# Fitting a nanobody to archaeal Rrp4

How does a protein grip a surface where acidic and basic side chains lie among greasy ones and exposed backbone? Every polar group it covers gives up water and needs a new partner, while nonpolar groups need a close fit. Our nanobody faces this problem on its target, the archaeal exosome component Rrp4.

Target: MMEERQIVVPGETIASGNEFLPGDGAWRDGTDVVAGRHGLADVQDKHVRVIPISGAYYPKRGNTIIGTVVDITFNGWLIDFGGAQNAFLGVSEVPRYINRNELREFLDFGESVVVKVWDVKSRGVDASMKMRGYGMIEGGMIVSISPNKVPRVIGREGSMVKMIKSATGCDVTVGQNGKVWVSGKDTDSEVATKKIIDFIAENATIVGLTERVEAFIKELGLQVSSAPAKPNDGVEVVEENTDSEENVEGDALSSVPSEEGKE

Starting binder: QVQLVESGGGLVRPGGSLRLSCAASGSVFRISRMGWYRQAPGKQRELVARISSIGRTYYADSVKGRFTISRDNAKNAVYLQMNSLKPEDTAVYYCNAERLFGEFADYWGQGTQVTVSS

Co-folded model of the target and the binder:
């Protein structure tokens, strides 16, 4: 007799009775505790929560995370990144002098940021955006994947994310919390990038994932970055292959003949 | 290169309206936060309104309810509709585009004069 966690959708009743207490991802609705989000229902000792399908992210010092401003205090911002607690971004942790009465002018409710987890304490998470590669998110789209799939999207020494960037021409910023910011010259390239990231996340456990991703990229009508070497007569230097971020696409105008099927 | 060109300024009586336009060139408009600032003679430049790439807006208290910022990403343009203008709105109005990721950068237009006088 095992209790199996069930997948639930928002509004679905998980437990009935006032003795049940809603936790993270669950809400009280009369005598019922209902799911507030899509995920796995978890009931322990009368406490009801909904674990997101992606699983919980546990912040670690040095991680890059992507989150959204949910509150503004007298000396900084609270950032929701999907963890148990919000991260605190102090006014001293942005690379610009900000008067205390200008916090909303700089960064307001609902705006998204890329930040570094600077410290993790029992009482909270401290974040910073002082260093290169952090700041406010403008444009593009944010793709959500399970945090435990993030290593496959990045790849060994960034090899997978470099291949994605090269093939699509998009900038890709990966948050360890499973949020991925994709920014390109147009929506089509951003959508293609999302499809590739979703493919990796859905197939993260297969053998030969890199080869499958390369094939999928070609099915989308894009070129894989490992183009054949050019003759030395070309004279151009170093650019290409593994250390250059030049997102050169070949003539990728052949349309994908059929659809990617249902996912 | 990013260039920002303002237009639509001029002389108007108190209570009147003006619509400022800012045409952007270059590839950064899509990923920039756009804004209008103003500077009256002898005063510091101040933020009037801003709009994010996804349409989130912020207004200075002095203009709330009277000014509306909007953007048209297809035309690489941002607008400031100014209603119920007052003499204290007299200033040079500047268009601004900001990128606040990585190496922070911002770009400014040349400014357009708005004068509210009887």
């Amino acid at each position: 007799m095992m209790e199996e966690r069930q997948i639930v959708v928002p509004g679905e009743t998980i437990a009935s009775g006032n003795e049940f207490l809603p936790g993270d991802g669950a809400w009280r609705d009369g005598t019922d505790v209902v799911a507030g989000r899509h995920g796995l229902a978890d009931v322990q000792d009368k406490h009801v929560r909904v674990i997101p399908i992606s699983g919980a992210y546990y912040p670690k010092r040095g991680n890059t995370i992507i989150g959204t401003v949910v509150d503004i205090t007298f000396n900084g911002w609270l950032i929701d990144f999907g963890g148990a607690q919000n991260a605190f971004l102090g006014v001293s942790e942005v690379p610009r002098y900000i008067n205390r009465n200008e916090l909303r002018e700089f960064l307001d409710f609902g705006e998204s940021v890329v930040v570094k987890v600077w410290d993790v304490k029992s009482r909270g998470v401290d974040a910073s955006m002082k260093m290169r590669g952090y700041g406010m998110i403008e444009g593009g789209m944010i793709v959500s994947i399970s945090p435990n799939k993030v290593p496959r999207v990045i790849g060994r020494e960034g090899s997978m994310v470099k291949m994605i960037k090269s093939a699509t021409g998009c900038d890709v910023t990966v948050g360890q919390n499973g949020k991925v910011w994709v920014s390109g010259k147009d929506t089509d390239s951003e959508v293609a990038t999302k499809k590739i990231i979703d493919f990796i996340a859905e197939n993260a456990t297969i053998v030969g994932l890199t080869e499958r991703v390369e094939a999928f990229i070609k099915e989308l009508g894009l070129q894989v970055s490992s183009a054949p070497a050019k003759p030395n007569d070309g004279v151009e230097v170093v650019e290409e292959n593994t250390d250059s971020e030049e997102n050169v696409e070949g003539d990728a105008l052949s349309s994908v003949p059929s659809e990617e099927g249902k996912e | 290169q990013v260039q920002l060109v303002e237009s639509g300024g001029g002389l108007v009586r108190p209570g009147g309206s003006l619509r400022l336009s800012c045409a952007a060139s270059g590839s950064v408009f899509r990923i920039s936060r756009m804004g209008w600032y103003r500077q009256a003679p002898g005063k510091q430049r101040e933020l009037v309104a801003r709009i994010s790439s996804i349409g989130r807006t912020y207004y200075a208290d002095s203009v709330k309810g009277r000014f509306t910022i909007s953007r048209d990403n297809a035309k690489n343009a941002v607008y400031l509709q100014m209603n119920s203008l007052k003499p204290e709105d007299t200033a040079v109005y500047y268009c601004n585009a900001e990128r606040l990721f990585g190496e922070f950068a911002d770009y400014w237009g040349q400014g357009t004069q708005v004068t509210v006088s009887s």

All structures and outcomes here are inferred from computer predictions rather than measured. Each round makes replacements in the best binder so far, called the reference. Numbering runs sequentially along each chain, without an antibody scheme, and CDR1 to CDR3 are the binder's variable loops.

## Round 1

Problem: We change S to T at position 52 in CDR2 and E to D at position 103 in CDR3. S52 grazes target E138, and E103 forms a salt bridge with target R132. Does this favour binding or disfavour it?

Solution: It favours predicted binding, and the variant becomes the reference. T52 brushes target E111 and E138, D103 keeps the bridge, and binder I31 and R33 gain contacts with target E138. These may help, but neither replacement can be credited alone.

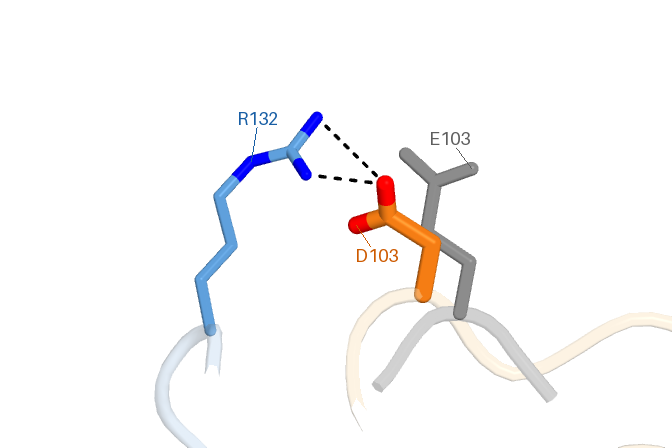
E to D at position 103 beside target R132, with the old side chain gray, the new orange and the target blue. The close-ups each come from a single predicted structure, whose polar contacts are dashed; the discussion ignores those that don't recur across predictions.

## Round 2

Problem: Take I to L at position 31 (CDR1), with S to E at position 53 and Y to N at position 58 (CDR2). I31 touches target E138, S53 hydrogen-bonds to target E138 and G139, and Y58 meets target E105 and D108. Does this variant bind more tightly than the reference?

Solution: No, far less tightly, the prediction says. No reliable pose emerges. E53 might repel target E138, though that replacement is not isolated.

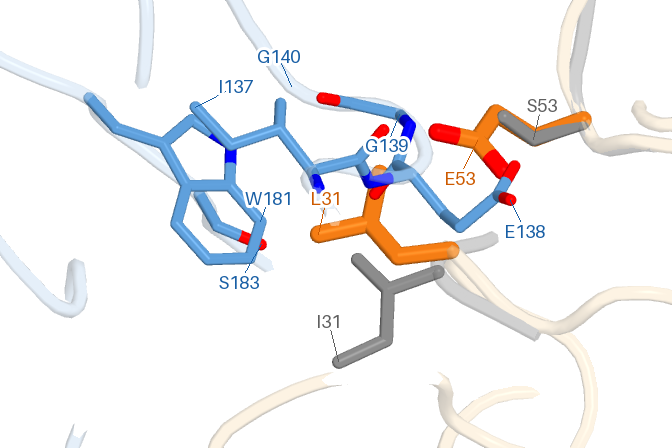
I to L at position 31 and S to E at position 53, overlaid on the earlier pose near target E138 and G139.

## Round 3

Problem: Consider R to L at position 30 and I to T at position 31 (CDR1), with F to A at position 101 (CDR3). R30 pairs with target E190, I31 touches target E138, and F101 nestles against target V114, G133, Y134, G135 and W181. Should this combination be avoided?

Solution: Yes, predicted binding drops steeply. The binder cannot be placed with confidence, perhaps because a salt bridge and broad aromatic packing go together.

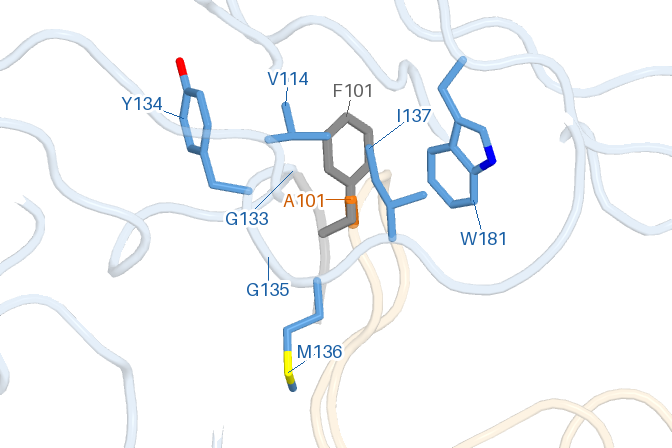
F to A at position 101 beside target V114, Y134 and W181.

## Round 4

Problem: Try L to W at position 100 in CDR3. L100 rests against target R96, F106 and M136, sharing a backbone hydrogen bond with the last. Does the binder attach better afterwards?

Solution: No, it is predicted to attach much less well. W100 keeps those contacts and adds target P95, which hardly explains the drop. The cost may lie elsewhere: binder I31 leaves target E138, and binder R56 loses packing with target D108 and its bridge to target E111.

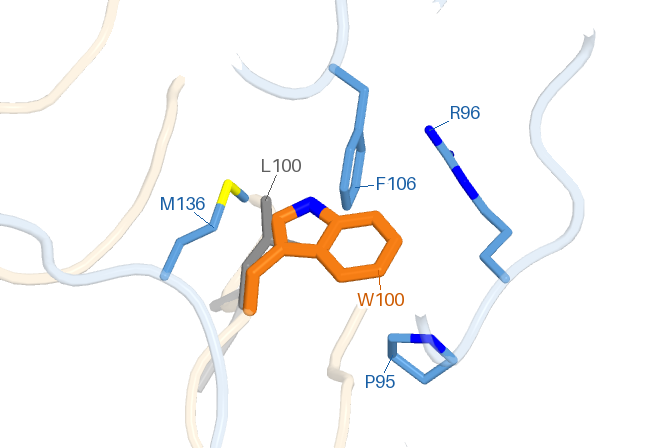
L to W at position 100 among target P95, R96, F106 and M136.

## Round 5

Problem: We change R to Q at position 30 and R to K at position 33 (CDR1), plus F to D at position 104 (CDR3). R30 pairs with target E190, R33 bridges target E111 and E138, and F104 touches target P95 and G135. Should we worry about binding?

Solution: Yes, it is predicted to worsen greatly. No dependable complex forms in the model. Disturbed charge pairs and lost ring packing could both contribute.

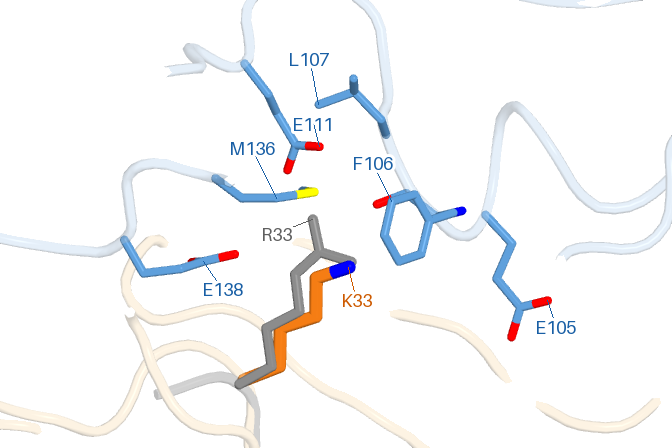
R to K at position 33, overlaid on the earlier pose near target F106, E111 and E138.

## Round 6

Problem: Take F to Y at position 101 and D to N at position 103. F101 occupies the target's V114 and W181 patch, while D103 pairs with target R132. Does this favour binding or disfavour it?

Solution: It strongly disfavours computed binding. The pose becomes uncertain. The added hydroxyl may fit poorly, the lost charge may matter, or both.

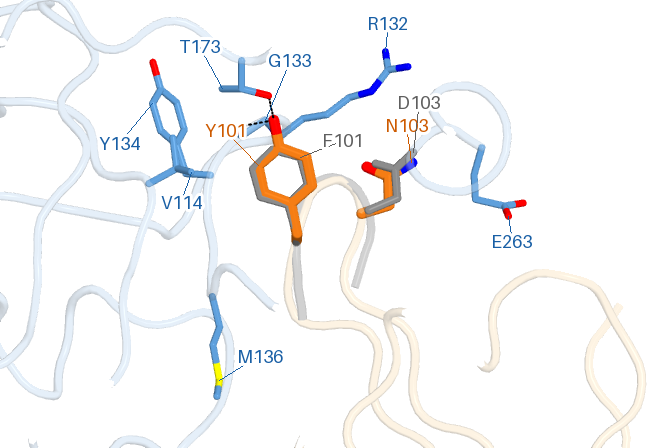
F to Y at position 101 and D to N at position 103 near target V114, R132 and Y134.

## Round 7

Problem: In CDR3, try E to G at position 98 and F to G at position 101. E98 forms a salt bridge with target R96, and F101 lies along target G133 to G135. Is binding tighter than the reference's?

Solution: No, it is expected to be far weaker. No convincing placement appears. The glycines remove both side chains and may also loosen the loop.

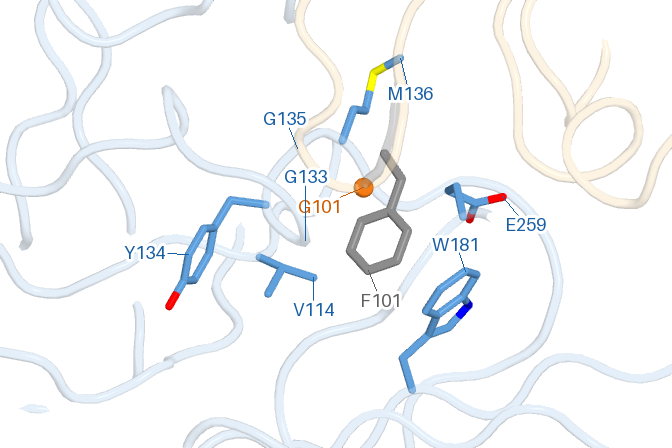
F to G at position 101 near target V114, Y134 and W181.

## Round 8

Problem: Consider R to S at position 33 alone. R33 bridges target E111 and E138, touches target M136 and hydrogen-bonds to the backbone of target F106. Should this replacement be avoided?

Solution: Yes, modelled binding falls sharply. The binder finds no settled position, probably because serine lacks the reach and charge to join those acids.

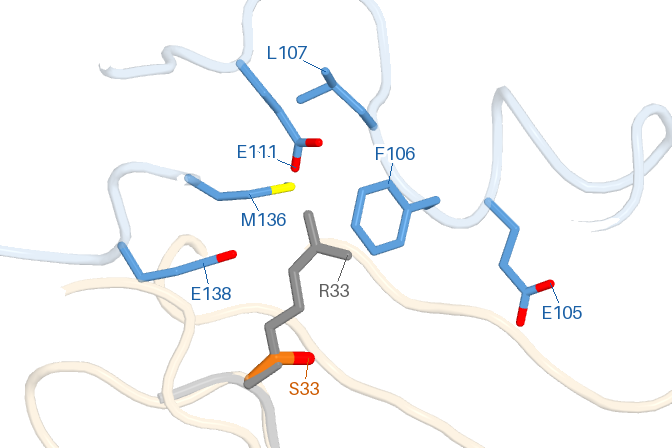
R to S at position 33, overlaid on the earlier pose near target E111, M136 and E138.

## Round 9

Problem: We change I to K at position 31, R to Y at position 33 and Y to N at position 58. I31 touches target E138, R33 pairs with target E111 and E138, and Y58 meets target E105 and D108. Does the binder now attach better?

Solution: No, predicted attachment is much poorer. There is no trustworthy pose to inspect. Losing R33 could suffice, judging from round 8, and a nearby lysine brings no apparent rescue.

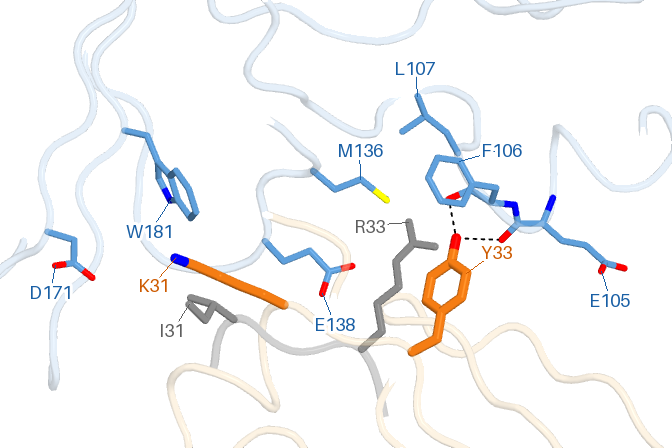
R to Y at position 33 and I to K at position 31 near target F106, M136 and E138.

## Round 10

Problem: Take S to Y at position 53 and F to Y at position 104. S53 hydrogen-bonds to target E138 and G139, and F104 leans on target P95 and G135. Should we fear for binding?

Solution: No, predicted binding seems about unchanged, and the reference stays. The pose shifts: Y53 keeps only its backbone bond to target E138, while Y104 gains a hydrogen bond to target R96. Gains and losses may cancel.

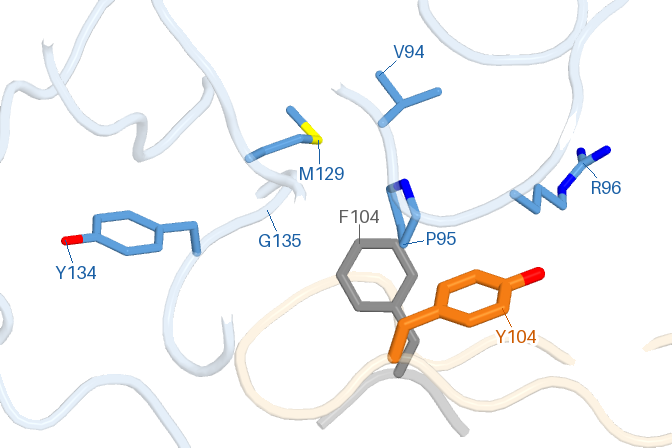
F to Y at position 104 beside target P95 and R96.

## Round 11

Problem: Now try S to I at position 53 alone, where serine bonds to target E138 and the backbone of target G139. Does this favour binding or disfavour it?

Solution: It disfavours predicted binding. In a shifted pose, I53 retains packing and a backbone bond with target E138 but loses the other hydrogen bonds. Serine's hydroxyl probably helps, and in round 10 Y104 may have offset a similar loss.

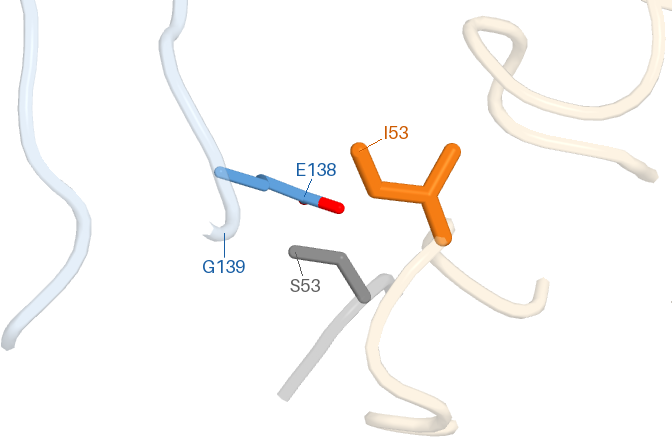
S to I at position 53 beside target E138 and G139.

## Round 12

Problem: In CDR3, consider F to E at position 101 and D to L at position 106. F101 covers the patch around target W181, and binder D106 pairs with target R96. Does this variant hold more tightly than the reference?

Solution: No, its computed hold is far weaker. Its placement is unresolved. A charge on a largely nonpolar patch is a plausible cause, as is the missing salt bridge.

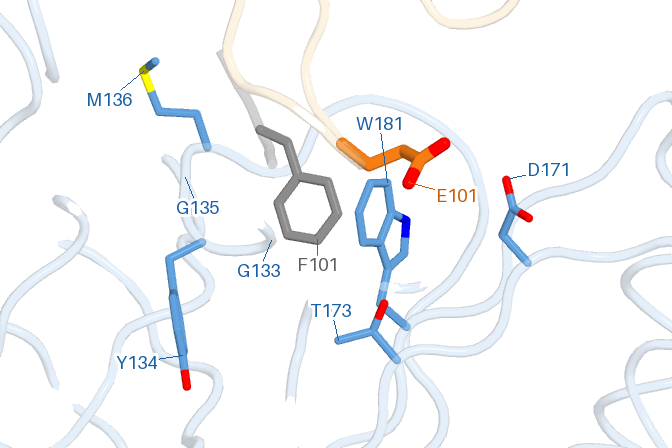
F to E at position 101 near target Y134, D171 and W181.

## Round 13

Problem: Take F to K at position 101 alone, replacing the ring that contacts target V114, Y134 and W181. Should we avoid it?

Solution: Yes, expected binding plunges. No clear pose remains. Every variant at this position fares badly, suggesting that the patch suits a plain nonpolar ring, though only this round isolates the position.

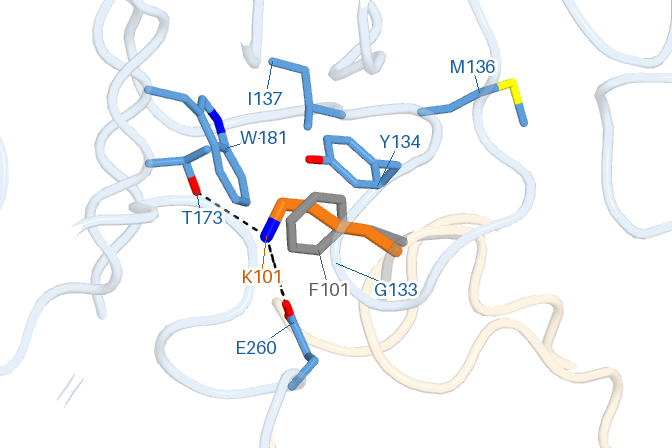
F to K at position 101 near target Y134, M136 and W181.

## Round 14

Problem: We change V to I at position 28 (CDR1), R to I at position 56 (CDR2) and L to W at position 100. V28 has no lasting target contact, R56 bridges target D108 and E111, and L100 touches target R96, F106 and M136. Does the binder attach better than before?

Solution: Yes, it is predicted to attach better, and all three replacements enter the reference. I28 still lacks a steady partner, I56 lies against target G110 and E111, and W100 again adds target P95. Since W100 alone fares badly, its effect seems to depend on its companions. Perhaps I56 tolerates a seating that R56 does not.

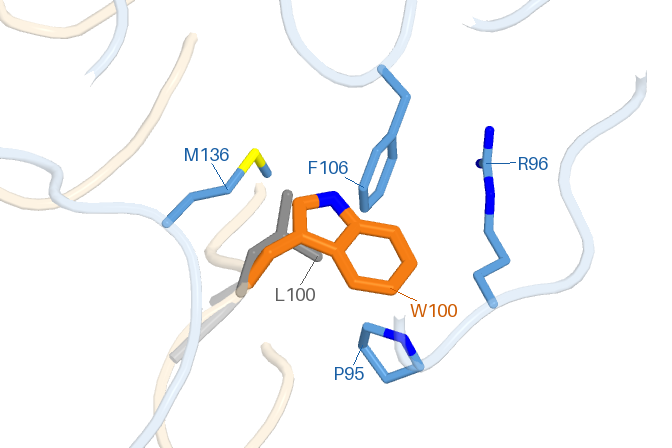
L to W at position 100 beside target P95, R96, F106 and M136.

## Round 15

Problem: Try I to G at position 54 in CDR2, where isoleucine only skims target G110. Should we worry that this wrecks binding?

Solution: No, it is predicted to enhance it, giving a new reference. G54 merely grazes target E138, so contacts do not explain the gain. Glycine may let the loop turn more easily.

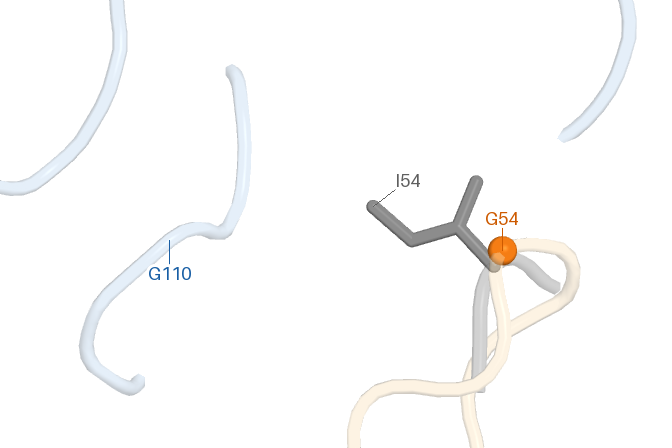
I to G at position 54 near target G110.

## What this target wants

The best design comes from round 15 and carries I28, T52, G54, I56, W100 and D103. Its predicted binding is far better than the starting binder's.

Final binder: QVQLVESGGGLVRPGGSLRLSCAASGSIFRISRMGWYRQAPGKQRELVARITSGGITYYADSVKGRFTISRDNAKNAVYLQMNSLKPEDTAVYYCNAERWFGDFADYWGQGTQVTVSS

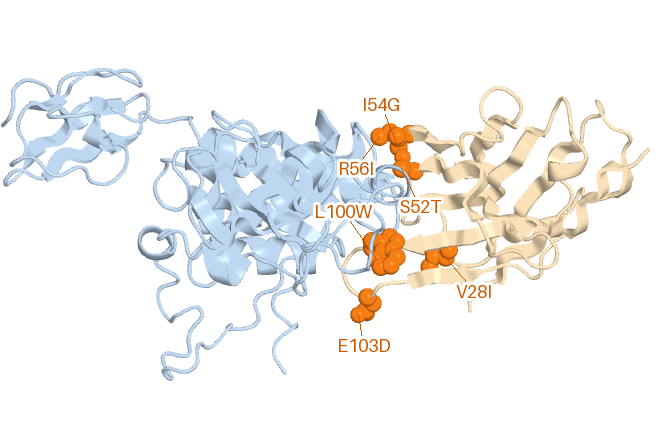
The final complex, with the target pale blue, the binder pale orange and side chains that differ from the start as orange spheres.

The predictions most clearly favour phenylalanine at binder position 101, against target V114, Y134 and W181, and arginine at 33, beside target E111 and E138. They also prefer serine's small hydroxyl-bearing side chain at 53. Around these, binder R30, R50 and D103 pair with target E190, E111 and R132 respectively, and binder Y58 and F104 add aromatic packing, though none of these is tested alone.

Glycine is favoured at 54, while tryptophan at 100 appears in an improved design only alongside I28 and I56. The predictions advise against shrinking or charging position 101, giving up arginine at 33, putting isoleucine at 53, or introducing W100 by itself.